The binder covers a patch of ThiS, a thiamine biosynthesis protein from candidate division MSBL1, made up of short strands, neighbouring loops and the C-terminal tail. All structures and binding outcomes here are computed, not measured.

Target sequence: MSGMEIEVQVIGDRSPEVPELPPEPLIEDLLEKLDKNREMVVVKRNEKIIPEEEALEDGDKITIIPIASGG

Starting antibody Fv: VH: EVQLVESGGGVVQPGRSLRLSCAASGFTFSLFIMHWVRQAPGKGPEWVAVIGTRGKDTHSADSVKGRFTISRDNSFNTLYLQMNSLGPEDTAVYYCARHEFVVDEDDDDSLGLFWGQGTLVTVSS VL: QSVLTQPPSVSGAPGQRVTISCTGSSSDLGDGDNVHWYQQLPGRAPKLLIFDNNQRPSGVPDRFSGSKSGTSASLAITGLQTEDEAYYYCQSIGYGPPPLVFGGGTKVTVL

Co-folded model of the target and the binder:
Amino acid sequence: MSGMEIEVQVIGDRSPEVPELPPEPLIEDLLEKLDKNREMVVVKRNEKIIPEEEALEDGDKITIIPIASGG
Amino acid sequence: EVQLVESGGGVVQPGRSLRLSCAASGFTFSLFIMHWVRQAPGKGPEWVAVIGTRGKDTHSADSVKGRFTISRDNSFNTLYLQMNSLGPEDTAVYYCARHEFVVDEDDDDSLGLFWGQGTLVTVSS
Amino acid sequence: QSVLTQPPSVSGAPGQRVTISCTGSSSDLGDGDNVHWYQQLPGRAPKLLIFDNNQRPSGVPDRFSGSKSGTSASLAITGLQTEDEAYYYCQSIGYGPPPLVFGGGTKVTVL
């Protein structure tokens, strides 16, 4: 399938296995596959905060920072 | 320069309503989770409400639930707090605050809360 | 009715060391909860002083330091100076409601 390789870290949780992603995936596709509330996370790519509409790129290091995960 | 400027505070009678605004500048507002935090005279701060980056997911403190509504308009870089059924216990300086987490221990460009200057709400009979 | 407990005041002479404690329940300030500290000068909004228990933002002097152990956190000020006279608040950031939990504040007085 995809030859894309990325690293994913979720702060405050165990780092997940990278899920299968659709073709030409976006950050929002990653968040959806990880079942994260896209409104209550901050996403960093390579030490910069990025919007969820950004495209994932091969070699990306993605850090997901959740907040107010609800009771 | 990051700035958060609150407005809309004032003196109101119990039972009345106020709407607070917070104008944001110097950063990409739509990327950040935002809070309202209040500080009653002589007391420590109290969290009031949080809103997600798209404005669809919100949570508020039990003390204001059902009376206060947080909202945002990302096209105008503005955060709001609609305060209904105000009582004397709501008297406080209300701060708009930008939420940040820090993931890089050698870099401080993602810090805790960044606070605005505050707007005073006084509920007086 | 702050959720985190701080002493209402501490004092010291110039050059001395003072510490401010911040304690809470395991649900409000337990393992995995990071503590931030804010300095509030009279008439001003709070400003971030220490984040993630023990990290200093750029521009904060190294005489300010923080630590956390279990449900207790501490802010230390060494080489106390007159401009350090202010209120200091601890805050935890959790992943549940409420997402922000504050202390009642500590007034530091320089004698």
């Amino acid at each position: 399938m995809s030859g894309m390789e990325i690293e994913v870290q979720v702060i405050g949780d165990r780092s997940p296995e990278v899920p299968e992603l659709p073709p030409e995936p976006l950050i929002e596709d990653l968040l959806e596959k990880l079942d994260k509330n896209r409104e209550m996370v901050v996403v960093k790519r390579n030490e910069k905060i990025i919007p969820e509409e950004e495209a994932l790129e091969d070699g990306d290091k993605i850090t997901i920072i959740p907040i107010a995960s609800g009771g | 320069e990051v700035q958060l400027v609150e407005s809309g505070g004032g003196v109101v009678q119990p039972g009345r309503s106020l709407r607070l605004s917070c104008a944001a500048s110097g950063f990409t507002f739509s990327l950040f989770i935002m809070h309202w935090v209040r500080q009653a005279p002589g007391k420590g701060p109290e969290w009031v409400a949080v809103i997600g980056t798209r404005g669809k997911d919100t949570h508020s403190a039990d003390s204001v639930k059902g009376r206060f509504t947080i909202s945002r308009d990302n096209s105008f870089n503005t955060l709001y707090l609609q305060m209904n059924s105000l009582g004397p216990e709501d008297t406080a300086v209300y701060y708009c605050a930008r939420h940040e987490f820090v993931v890089d221990e050698d870099d401080d460009d993602s810090l805790g809360l960044f606070w605005g200057q505050g707007t005073l709400v006084t509920v007086s009979s | 009715q702050s959720v985190l407990t701080q002493p209402p005041s501490v004092s010291g002479a110039p050059g001395q060391r003072v510490t401010i404690s911040c304690t809470g329940s395991s649900s409000d300030l337990g393992d995995g909860d990071n503590v931030h500290w804010y300095q509030q000068l009279p008439g001003r909004a709070p400003k971030l002083l220490i984040f993630d228990n023990n990290q200093r933002p750029s521009g904060v002097p190294d005489r300010f330091s923080g630590s956390k152990s279990g449900t207790s956190a501490s802010l230390a000020i060494t080489g106390l100076q007159t401009e350090d006279e202010a209120y200091y608040y601890c805050q935890s950031i959790g992943y549940g409601p409420p997402p922000l939990v504050f202390g009642g504040g500590t007034k530091v007085t320089v004698l």

Binder residues are labelled heavy or light and numbered sequentially along each chain. Each variant is built from, and compared with, the best design so far, called the parent.

## Variant 1

Would heavy T53N/G55N likely compromise the binder's hold on the target?

Result: Yes, the predicted hold weakens. Neither the starting design nor this CDR-H2 variant has a reliable pose, so contacts cannot explain why. Both edits are dropped.

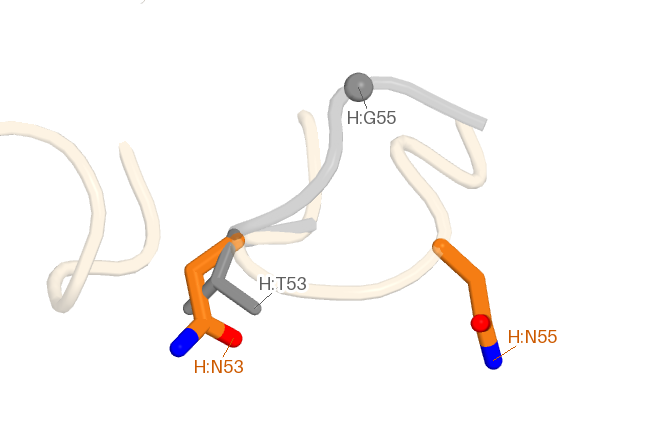
Heavy T53N/G55N, with the old binder laid onto the new pose; old side chains are gray, new ones orange and target residues blue, though none is close enough to appear here. These views use one predicted model apiece and draw its polar contacts as dashes; only those that persist from model to model count as bonds in the text.

## Variant 2

With heavy I33P/L111M, would the binder hold more firmly?

Result: Yes, far more firmly in the prediction. A well-defined pose appears, with heavy P33 in CDR-H1 against target M40 and I67, and heavy M111 in CDR-H3 against target I65. Rigid proline and flexible methionine both plausibly suit this nonpolar surface, but their contributions cannot be separated. This becomes the parent.

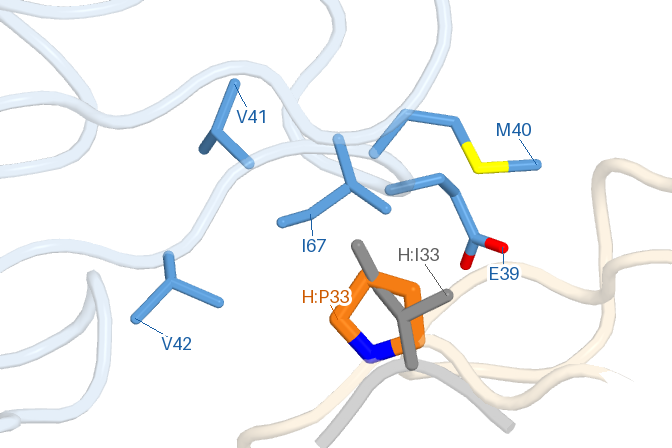
Heavy I33P with target E39, M40, V41, V42 and I67.

## Variant 3

A quick check on heavy H59N: gain, loss or wash?

Result: A predicted wash. The CDR-H2 histidine only grazes target M40 and S69, and asparagine makes no lasting contact, so there seems little to lose. The parent stays.

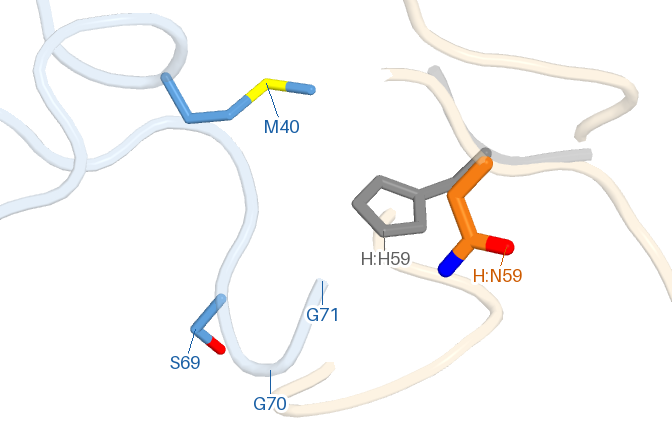
Heavy H59N with target M40, S69, G70 and G71.

## Variant 4

Would heavy I51T be a step backward?

Result: No, predicted binding stands still. Either side chain at this CDR-H2 position just brushes target M40. A new hydrogen bond from heavy D108 to target Q9 brings no evident benefit, and the edit is dropped.

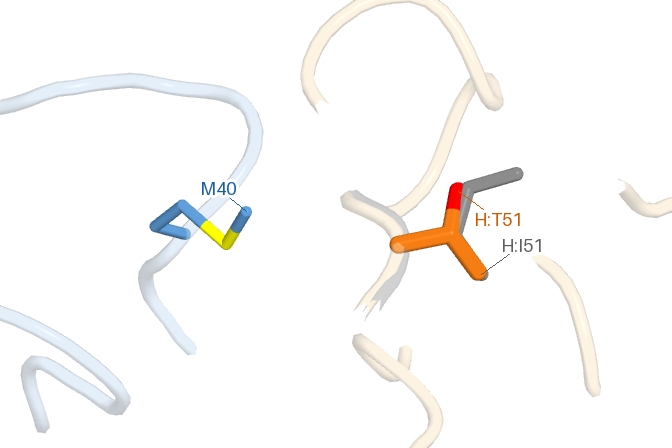
Heavy I51T with target M40.

## Variant 5

Is heavy G52S/F101L likely to loosen the hold?

Result: Yes, the predicted loss is large, and no reliable pose remains. In the parent, heavy G52 in CDR-H2 lightly touches target E39 and M40, while heavy F101 in CDR-H3 rests on target V42, I49 and I65. Crowding at the glycine or poorer packing by leucine could be responsible. Neither edit is kept.

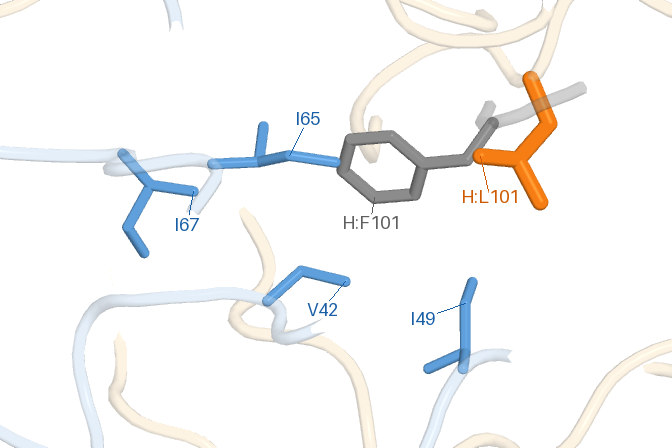
Heavy F101L with target V42, I49, I65 and I67.

## Variant 6

Would heavy R54A give a firmer grip?

Result: No, the modelled grip is about the same. Alanine still lies against target E39 but gives up arginine's backbone hydrogen bond to it and salt bridges with target E52 and E53. Exposed charge pairs often add little because water competes for them, and new packing of heavy D109 on target I65 may compensate. The parent stays.

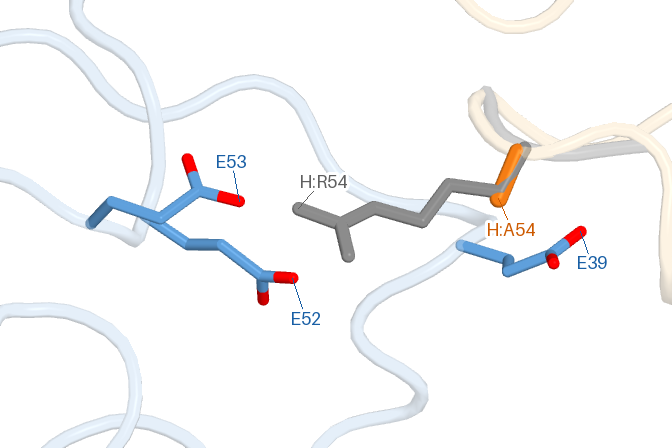
Heavy R54A with target E39, E52 and E53.

## Variant 7

Is heavy E105Y a gain, a loss or a wash?

Result: A wash, as computed. The CDR-H3 glutamate skims target E47, and tyrosine finds no steady partner. Removing a negative charge near another apparently buys nothing here, and the edit is dropped.

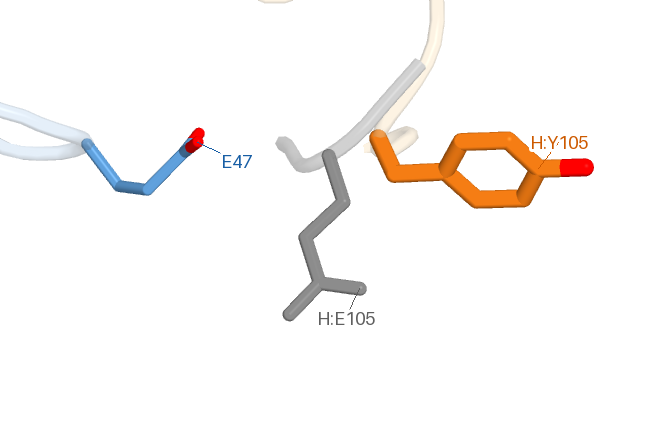
Heavy E105Y with target E47.

## Variant 8

Would heavy G52D with light Y95T set the binder back?

Result: Yes, predicted binding is far worse, and the pose becomes uncertain. Aspartate adds bulk and negative charge where heavy G52 borders target E39. Threonine replaces a CDR-L3 tyrosine that only grazes target S69. The glycine edit is the likelier cause, though it is not isolated. The parent stays.

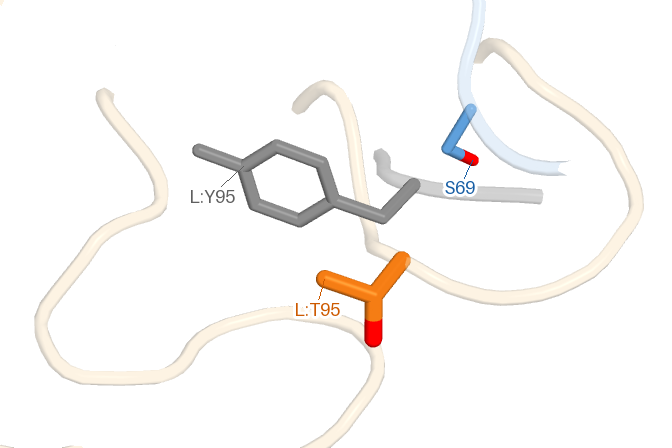
Light Y95T with target S69.

## Variant 9

Would heavy F101L with light Y95F compromise the hold?

Result: Unlikely; the predicted hold is about unchanged. Heavy L101 covers target V42, I49 and I65 as phenylalanine does, and light F95 brushes target S69 and G70. Since leucine is tolerated here, suspicion for variant 5 shifts to heavy G52S. Neither edit is kept.

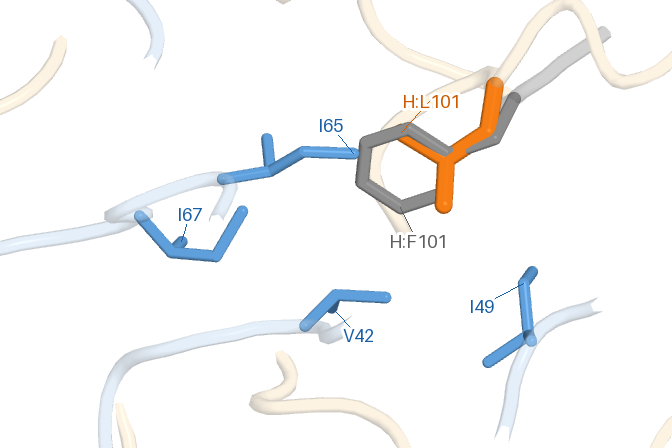
Heavy F101L with target V42, I49, I65 and I67.

## Variant 10

With heavy L31I, would the binder hold on more tightly?

Result: No, it is expected to hold about as before. Both isomers pack from CDR-H1 against target I49, I50 and P51, suggesting that this nonpolar spot accepts either branching pattern. The parent stays.

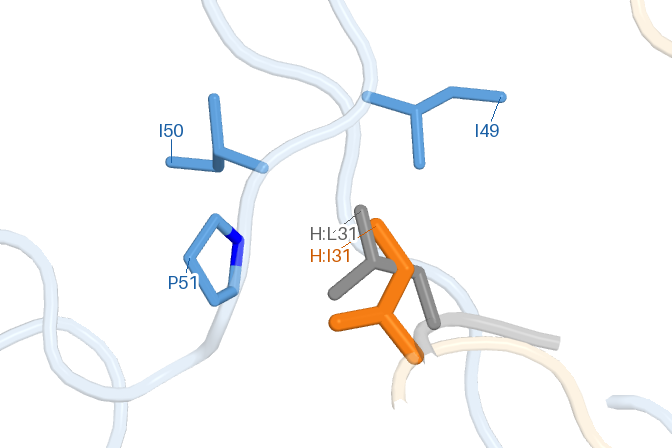
Heavy L31I with target I49, I50 and P51.

## Variant 11

Heavy G52T with light P99E: gain, loss or wash?

Result: A large predicted loss, with no dependable pose. Branched threonine may crowd target E39 and M40. Glutamate also replaces a CDR-L3 proline that skims target A68, so the blame cannot be assigned. Both edits are dropped.

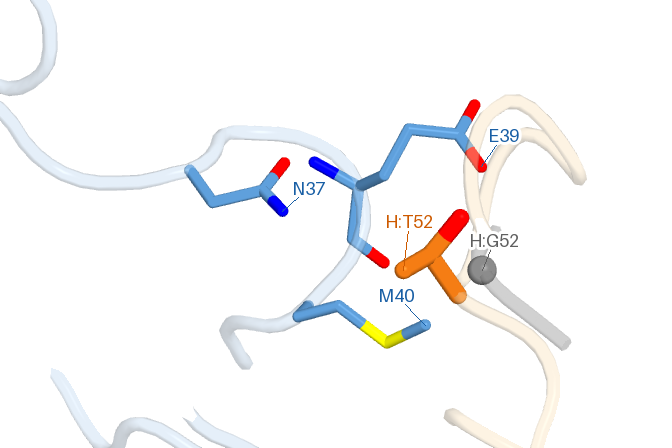
Heavy G52T, with the variant laid onto the earlier design's pose, beside target N37, E39 and M40.

## Variant 12

Would heavy H99F be a step backward?

Result: No, it is a predicted step forward. The CDR-H3 histidine packs only against target I67, whereas phenylalanine also reaches I65 and P66. A larger, nonpolar ring probably suits this hydrophobic stretch better. Heavy M111 also gains packing with target I11, light I93 with target A68, and light Y95 with target S69. This becomes the parent.

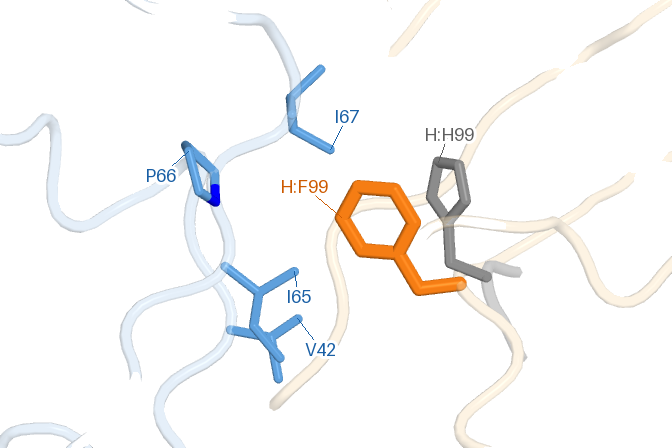
Heavy H99F with target V42, I65, P66 and I67.

## Variant 13

Is heavy G52L/D109T likely to weaken the hold?

Result: Yes, the modelled hold is far weaker, and the pose is no longer reliable. Leucine adds bulk beside target E39 and M40, while threonine cannot make the salt bridge that heavy D109 in CDR-H3 forms with target K44. Either could matter, and the parent stays.

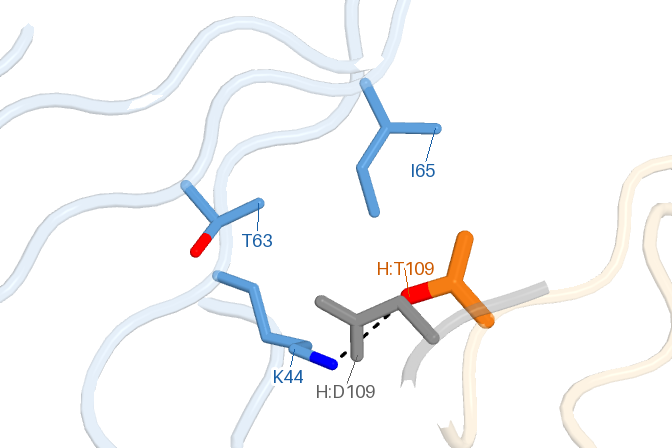
Heavy D109T with target K44, T63 and I65.

## Variant 14

Would heavy F32L make for a firmer hold?

Result: No, the predicted hold is far less firm. The CDR-H1 phenylalanine spans target V42 and I49, but leucine reaches only V42. Heavy P33, H35 and F99 lose packing with target V41, I67 and I65 respectively, which suggests that the ring helps seat its neighbours. A new backbone hydrogen bond between heavy G55 and target E39 does not make up for this. The edit is dropped.

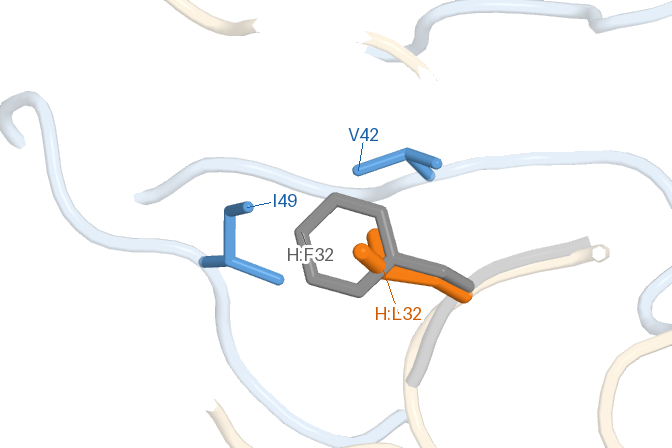
Heavy F32L with target V42 and I49.

## Variant 15

Is light G94E a gain, a loss or a wash?

Result: A predicted loss. The CDR-L3 glycine shares a backbone-to-backbone hydrogen bond with target S69, while glutamate keeps no stable contact. Light I93 also leaves target A68, although heavy G55 gains a backbone hydrogen bond with target E39. Glycine may permit the loop shape that fits the tail. The parent stays.

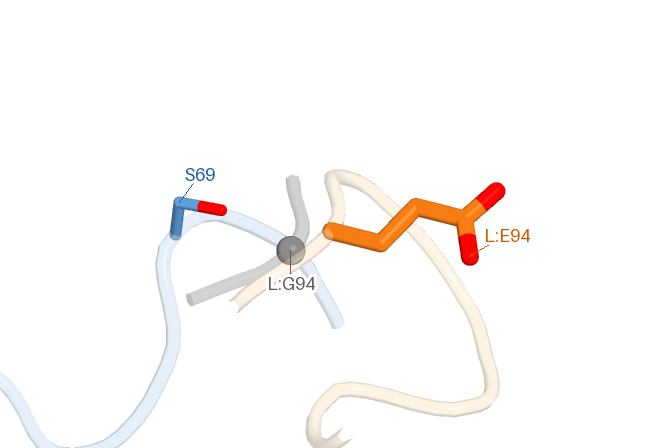
Light G94E with target S69.

## Variant 16

Would heavy R54K with light I93N set the binder back?

Result: No, predicted binding improves. Heavy K54 keeps the salt bridges with target E52 and E53, and packs against E39 in place of a backbone hydrogen bond. Light N93 trades packing on target A68 for a backbone hydrogen bond with S69, which plausibly suits the tail's exposed main chain. Heavy M111 gains contact with target I67 and A68, and heavy E105 with target E47, while heavy F101 loses target I49. Neither edit can be credited alone, and both are carried forward.

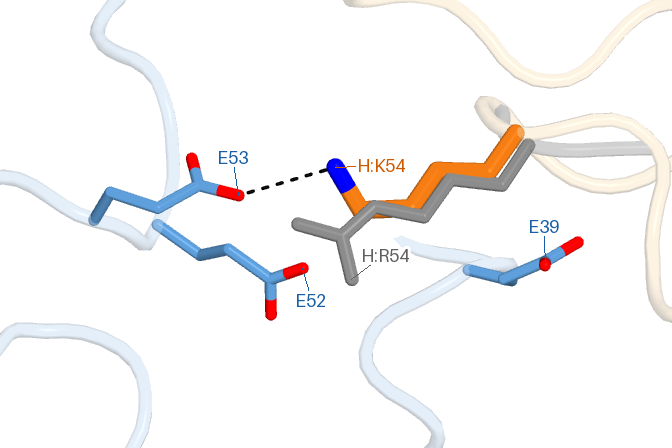
Heavy R54K with target E39, E52 and E53.

## Variant 17

Would heavy G52M/G55N compromise the hold?

Result: Yes, the computed loss is large, and no trustworthy pose remains. Both glycines sit lightly against target E39, and heavy G52 also meets target M40. Side chains here may crowd the target or distort CDR-H2. The parent stays.

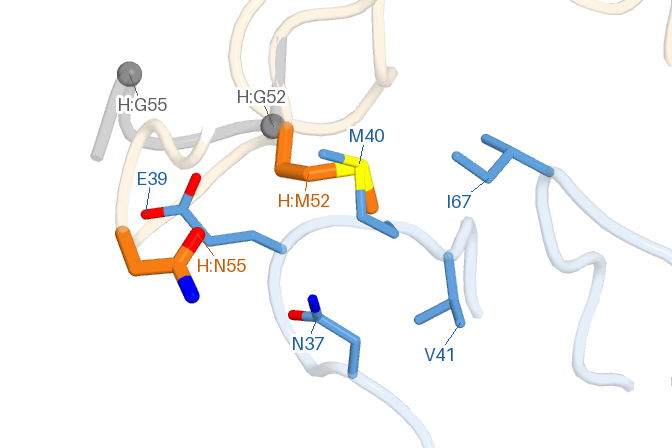
Heavy G52M/G55N, with the variant laid onto the earlier design's pose, beside target N37, E39, M40, V41 and I67.

## The overall best design

Variant 16 is the best design, carrying heavy I33P/R54K/H99F/L111M and light I93N. It has a confidently modelled interface and is predicted to bind far better than the start.

Final sequence: VH: EVQLVESGGGVVQPGRSLRLSCAASGFTFSLFPMHWVRQAPGKGPEWVAVIGTKGKDTHSADSVKGRFTISRDNSFNTLYLQMNSLGPEDTAVYYCARFEFVVDEDDDDSMGLFWGQGTLVTVSS VL: QSVLTQPPSVSGAPGQRVTISCTGSSSDLGDGDNVHWYQQLPGRAPKLLIFDNNQRPSGVPDRFSGSKSGTSASLAITGLQTEDEAYYYCQSNGYGPPPLVFGGGTKVTVL

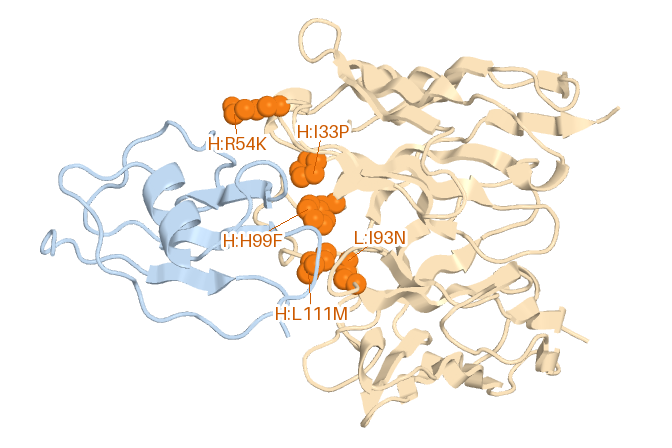
The whole final complex, with the target pale blue, the binder pale orange and side chains that differ from the start as orange spheres.

## What this target wants

The predictions favor nonpolar cover over target M40, V42, I49 and I65 through I67. Phenylalanine at heavy 32 and 99 has the clearest support, with heavy P33 and M111 supported as a pair. Heavy L31, V50 and V102 extend this packing.

Polar contacts line the edges. Heavy T53, K54, K56 and D57 meet target E39, heavy D109 pairs with target K44, and light N93 and G94 hydrogen-bond to target S69. The salt bridges from heavy 54 appear dispensable, and the edits tried at heavy 31, 51, 59 and 105 change little.

The predictions argue against shrinking heavy F32 to leucine or replacing light G94 with glutamate. They also favor keeping glycine at heavy 52: all five replacements, from small serine to bulky methionine, come with a large predicted loss, although each is paired with a second edit.